Shaping a minibinder against a MADF domain-containing protein

A methionine on one helix of the target sits among leucines, with lysines and an aspartate nearby. This mix of oily and charged surface belongs to a MADF domain-containing protein from Pancrustacea, and a helical minibinder of 73 residues is modelled against it.

Target sequence: MAQKTSAKEKEREFISECIQLYRDLPALWNVKSKLYHDRDKKSMAYDLLLSKYQEMFPKANKDDLKKKFNALRTNYRKELKKHMDSMKSGASADSIYEPTLWYYSDMNFIHYQEMACDSESSMDITQNSDTQNSVEDDVEQNTVCL

Starting binder: MSVKEIRSLFNKLIKREEKKIDELIELVKKARKEGKINAKEDFDLQLRLFKAAVPLERFDRKMQFIFDILEKQ

A model of the two together, with the target as the first chain:
Amino acid sequence: MAQKTSAKEKEREFISECIQLYRDLPALWNVKSKLYHDRDKKSMAYDLLLSKYQEMFPKANKDDLKKKFNALRTNYRKELKKHMDSMKSGASADSIYEPTLWYYSDMNFIHYQEMACDSESSMDITQNSDTQNSVEDDVEQNTVCL
Amino acid sequence: MSVKEIRSLFNKLIKREEKKIDELIELVKKARKEGKINAKEDFDLQLRLFKAAVPLERFDRKMQFIFDILEKQ
Repeated sequence: MAQKTSAKEKEREFISECIQLYRDLPALWNVKSKLYHDRDKKSMAYDLLLSKYQEMFPKANKDDLKKKFNALRTNYRKELKKHMDSMKSGASADSIYEPTLWYYSDMNFIHYQEMACDSESSMDITQNSDTQNSVEDDVEQNTVCL
Repeated sequence: MSVKEIRSLFNKLIKREEKKIDELIELVKKARKEGKINAKEDFDLQLRLFKAAVPLERFDRKMQFIFDILEKQ
């Protein structure tokens, strides 16, 4: 039986697509990137993300976009903290808080970058086991046909 | 060839690739302005070119770290 996608599900799917584009634009979130510190590249990245965002929210401007993504990041950080705190107190996997935020896995790439800021300053790479397994395939899959 | 000389050559090559990407982005913007490509083509090409800069920067950063180590010796 075919089911109609609700307006809420369509919006969530769209926001997830915007988050995936945001991940591909490290100028907007990766403080270690030269692109983040390049004013022109950051502006270009915001223009690309806004162009996508306006497909569903045609009246949105850059400030609306920035506010939306700030809220997404803030809520993600709250869920991450609950998850991390539960790991410190739990003796078993069954006691670990499982995030319920619907875009949590979409936003998880920010966690790697926050952890990696200090670790990339050294040769020691022992801390990377949980962050790197799938990311590069998502970013590079179709982009280098040229 | 010394580590320092290899590093200097590497830096020049990276800058050249960065400049090529920037020049291609400007050509895409010009083509859009002149009506030679549509809005979807413009978006897709600019995004792909922007994304090409990411692995280039990652490679550059890894090599700078290696050069730092080798120059300490």

Every structure and outcome here is computed, with each verdict resting on a predicted interface and none on an experiment. All swaps are in the binder and are made on the current lead, which at first is the starting design.

1. E41Q comes out level with the current lead in the prediction. Neither side chain keeps a lasting contact with the target from this spot on the binder's second helix. The binder moves somewhat, and the swap is not kept.

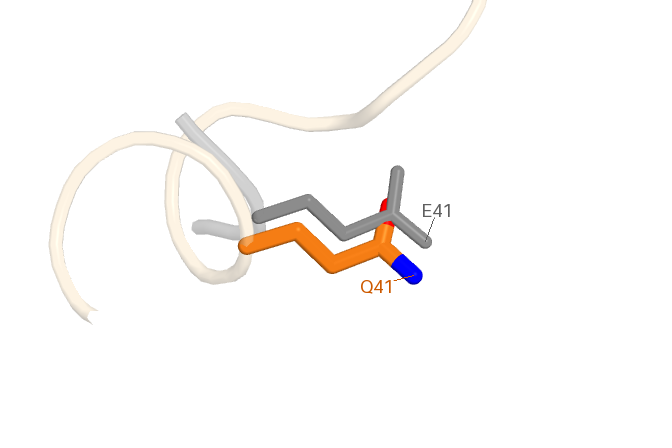
Close-up of E41Q, with the old side chain gray and the new one orange; target residues, blue in these close-ups, are too distant to appear here. Each close-up shows one of several predicted models, with close polar atoms joined by dashes; the discussion ignores those that don't recur across predictions.

2. F50R with R58L is far inferior by the score. F50, on the second helix, nestles among the target's L25, L35, K41, M44 and A45, while R58 has no regular partner. The variant cannot be placed reliably. Putting a charge into that largely oily pocket is the likely cause, though the swaps are not separated.

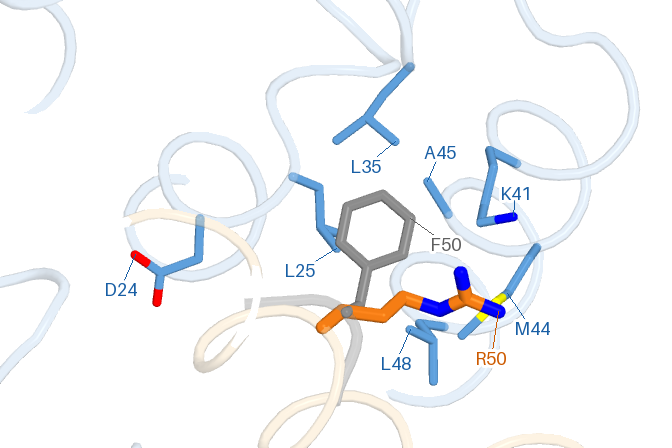
F50R laid onto the earlier pose, with target residues including L25, L35, K41, M44 and A45.

3. L47E with F65L falls far behind in the prediction. L47 rests against the target's L21, and F65 against its M123. The variant docks differently, with E47 against the target's Y112 and M115 and L65 making no lasting contact. A carboxylate probably suits the leucine surface poorly, but either swap could contribute.

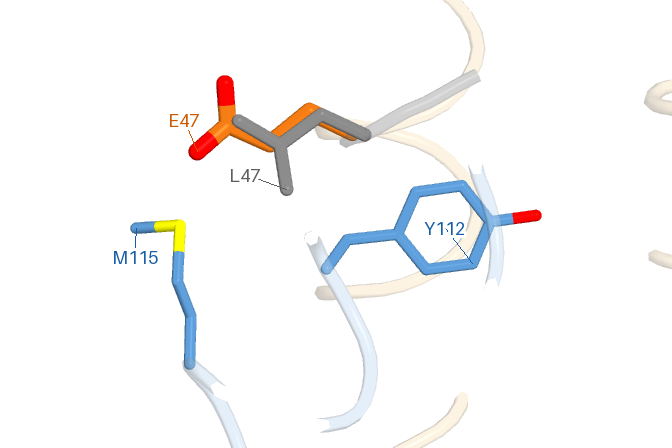
L47E with the old binder laid onto the new pose, beside target Y112 and M115.

4. L47W and R61W together come out far behind. They replace the leucine touching target L21 and the arginine that hydrogen-bonds to the backbone of target K32, and no dependable binding arrangement emerges. Tryptophan may crowd the first site or fail to reproduce the bond at the second.

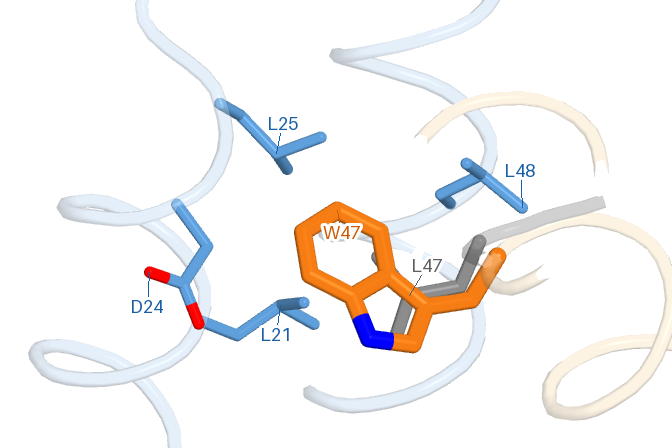
L47W with target L21, D24, L25 and L48.

5. Combining V54A, E57P and R61K gives a far inferior score. In the current lead, V54 touches target P26, E57 hydrogen-bonds to target S33 and the K34 backbone, and R61 reaches the K32 backbone. The variant's placement is uncertain. Proline cannot make those side-chain bonds and tends to break helices, making it the main suspect of the three.

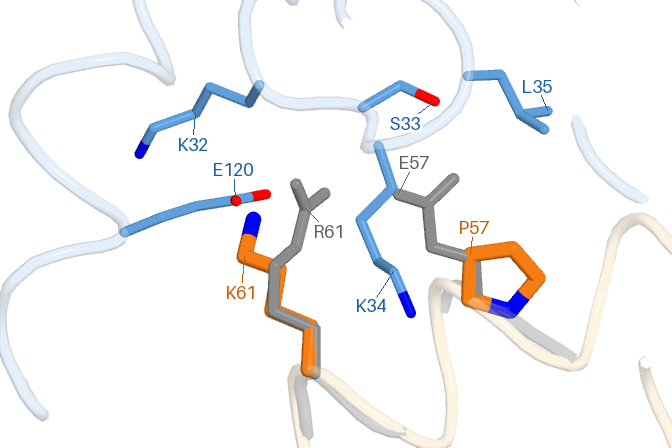
R61K and E57P laid onto the earlier pose, with target K32, S33, K34, L35 and E120.

6. With E18R and D22Y, the design drops far behind. These acids on the binder's first helix form salt bridges with the target's K34 and K41, respectively. Without them the prediction finds no convincing fit, plausibly because both charge pairs vanish and an arginine now faces a lysine.

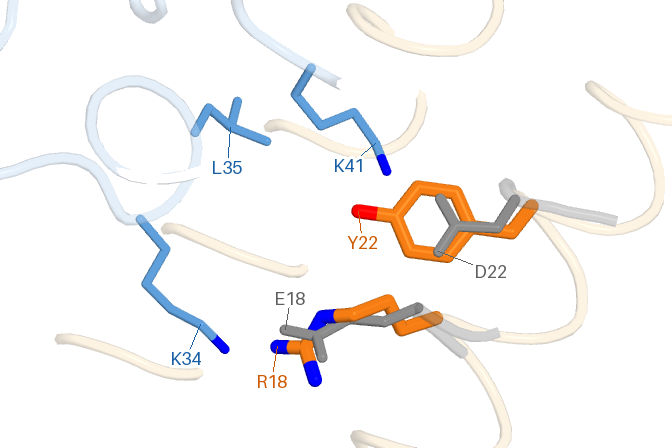
D22Y and E18R laid onto the earlier pose, with target K34, L35 and K41.

7. E23D with Q46M comes out ahead and becomes the current lead. Position 23 has no regular target partner before or after. Q46 touches target M44, whereas M46 reaches both M44 and L48. As the binder shifts, its F50 trades target L35 for L48, I25 gains target K41, and E57 adds a hydrogen bond to the target's L35 backbone. An oily side chain meeting oily neighbours plausibly explains the gain, although Q46M is not tested alone.

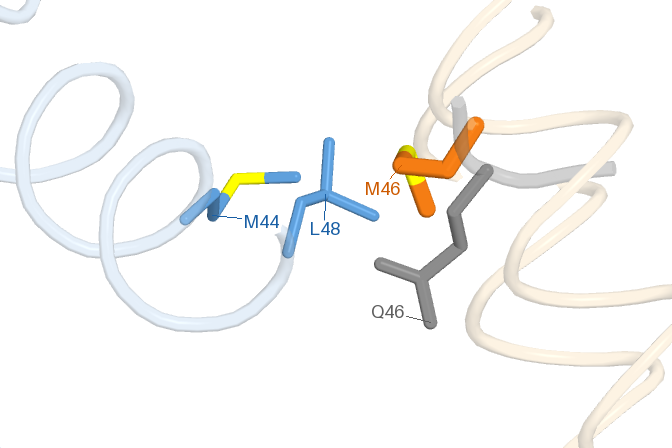
Q46M with target M44 and L48.

8. The set D22Q, I25D and F43M is far inferior by the score. D22 pairs with target K41, I25 leans on target K41 and M44, and F43 covers target L21 and L48. The variant has no trustworthy docking position. Losing a salt bridge, placing a charge beside methionine and removing an aromatic ring could each cost something.

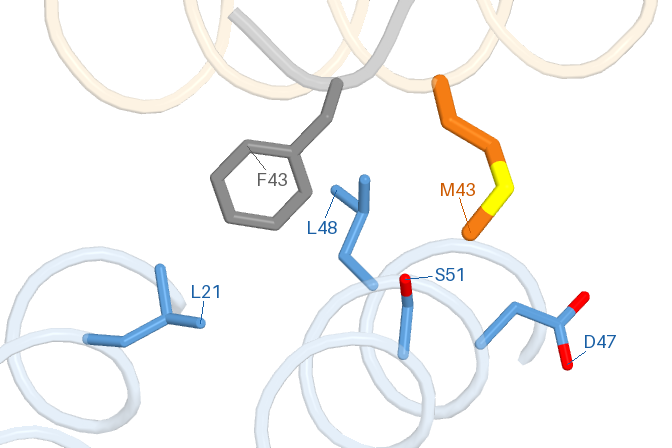
F43M with target L21, D47, L48 and S51.

9. E57D is superior by the score and is carried forward. The shorter acid keeps the hydrogen bonds to target S33 and the K34 backbone, while giving up the bond to the L35 backbone and its close fit against K34. Binder A53 now touches target L35. The shorter reach may let the helix sit more snugly against this stretch.

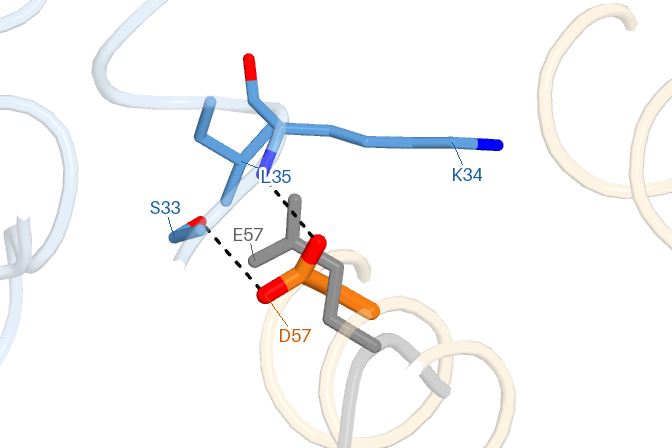
E57D with target S33, K34 and L35.

10. A39K leaves the prediction essentially unchanged. Neither alanine nor lysine engages the target from this second-helix position. The binder shifts and its M46 registers a contact with target M44, but the current lead stands.

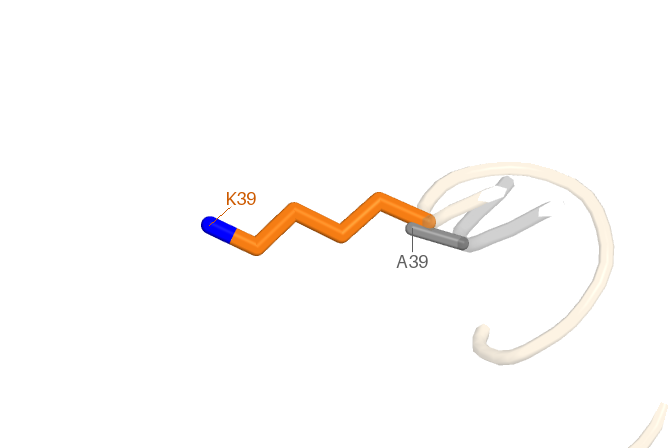
A39K, with no target residue near enough to draw.

11. A39K, R58E and K72R together move ahead in the prediction, and all three enter the current lead. None of these second-helix positions holds a lasting target contact, before or after. Elsewhere, M46 gains target M44, L47 gains target L48 and F50 gains target A27, while M46 and F50 both let go of L48. Since A39K alone made little difference, the other swaps or the combination presumably matter, but the contacts do not show why.

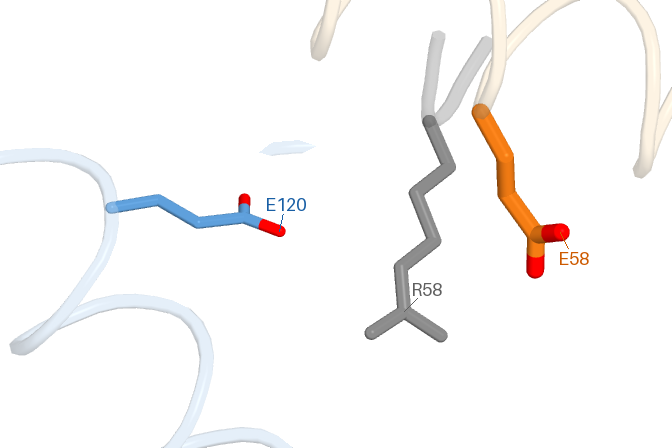
R58E with target E120.

12. D57F, D60E and F65Y put the design far behind. F57 lies against target K34 and L35 but cannot make the hydrogen bonds D57 makes to S33 and the K34 backbone. E60 preserves D60's salt bridge with target K34, and Y65 touches target D124 where F65 has no partner. Binder R61 gains a salt bridge with target E120 and F43 gains target L21, while A53 loses target L35. The missing hydrogen bonds are the likeliest cause, though no swap is isolated.

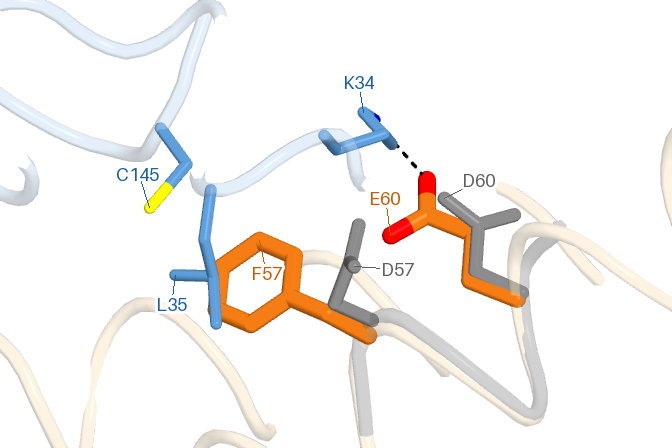
D57F and D60E with the old binder laid onto the new pose, beside target K34, L35 and C145.

13. S8A scores on a par with the current lead and is not adopted. Neither residue engages the target from this first-helix position, which fits the lack of effect.

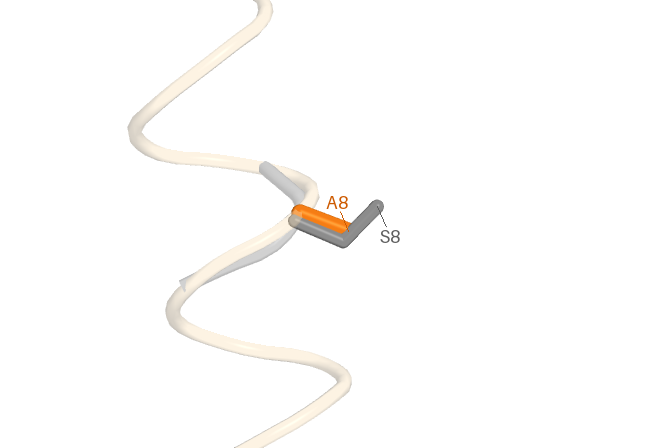
S8A, with no target residue within drawing range.

14. V54F comes out behind. The ring still touches target P26, as valine does, but contacts rearrange along the second helix. F43 trades target S51 for L21, M46 trades target M44 for L48, L47 loses target L48, and D57 gains target K34. The extra bulk probably nudges the helix out of its preferred seat.

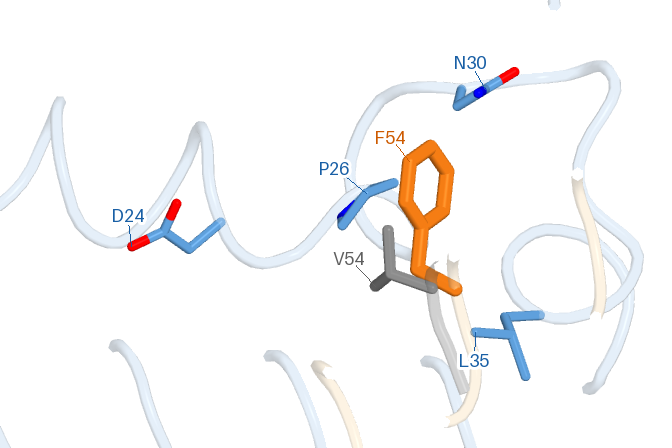
V54F with target D24, P26, N30 and L35.

15. V54H is inferior by the score. Histidine keeps the contact with target P26, and binder F43, M46 and L47 change partners just as they do with phenylalanine. Similar results from a polar ring and an oily one suggest that size or shape is the problem.

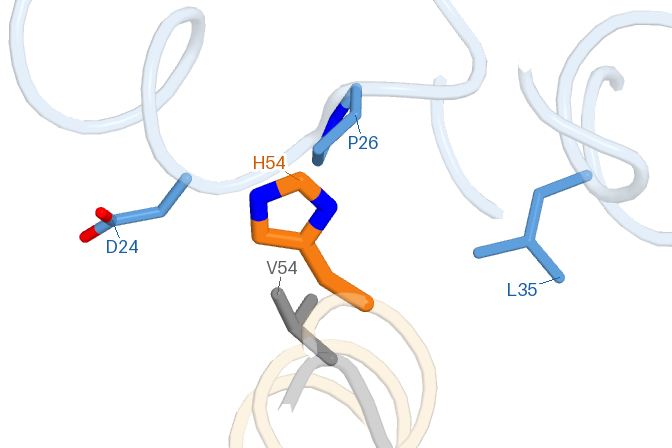
V54H with target D24, P26 and L35.

16. I6A with L9E lands far behind in the prediction. Neither original residue has a regular target partner, yet the variant cannot be docked with any certainty. Interface contacts do not explain this; these oily first-helix residues may support the binder's own fold.

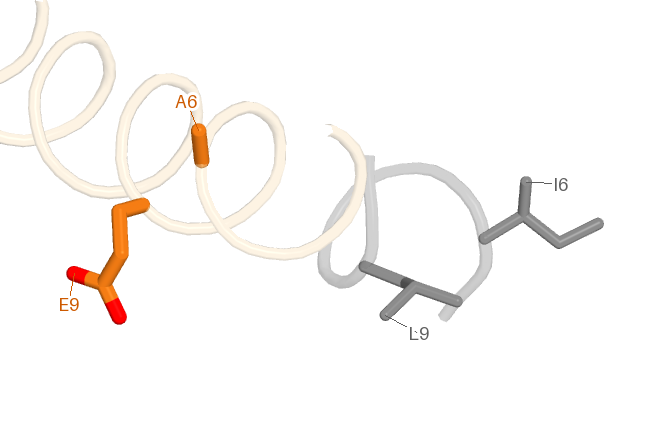
I6A and L9E laid onto the earlier pose, with no target residue near enough to draw.

The best design is the one from trial 11, carrying E23D, A39K, Q46M, E57D, R58E and K72R. It comes out far ahead of the start, and its interface is predicted with confidence.

Final binder: MSVKEIRSLFNKLIKREEKKIDDLIELVKKARKEGKINKKEDFDLMLRLFKAAVPLDEFDRKMQFIFDILERQ

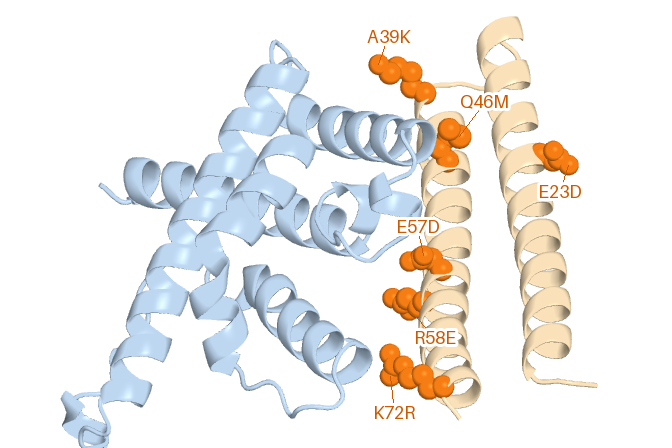
The final complex, with the target pale blue, the binder pale orange and the side chains that differ from the start as orange spheres.

The predictions favor an oily centre on the binder's second helix. An aromatic F50 sits among the target's L25, P26, A27, L35, K41, M44 and A45. Around it, binder F43 and L47 cover target L48, with L47 also reaching L21, while M46 and first-helix I25 meet target M44. Compact side chains complete the fit, with A53 against target L35 and V54 against target P26.

At the rim, the predictions favor acids facing the target's lysines: binder E18 and D60 for K34, and D22 for K41. Binder K51 pairs with target D24, and R61 lies along target K32. Position 57 does best with a short acid that hydrogen-bonds to target S33 and the K34 backbone.

The clearest thing to avoid is a bulky ring at binder position 54. On the weaker evidence of combined swaps, the predictions also disfavor charges at 25, 47 or 50, proline or phenylalanine at 57, removal of the acids at 18 and 22, and loss of the oily residues at 6 and 9.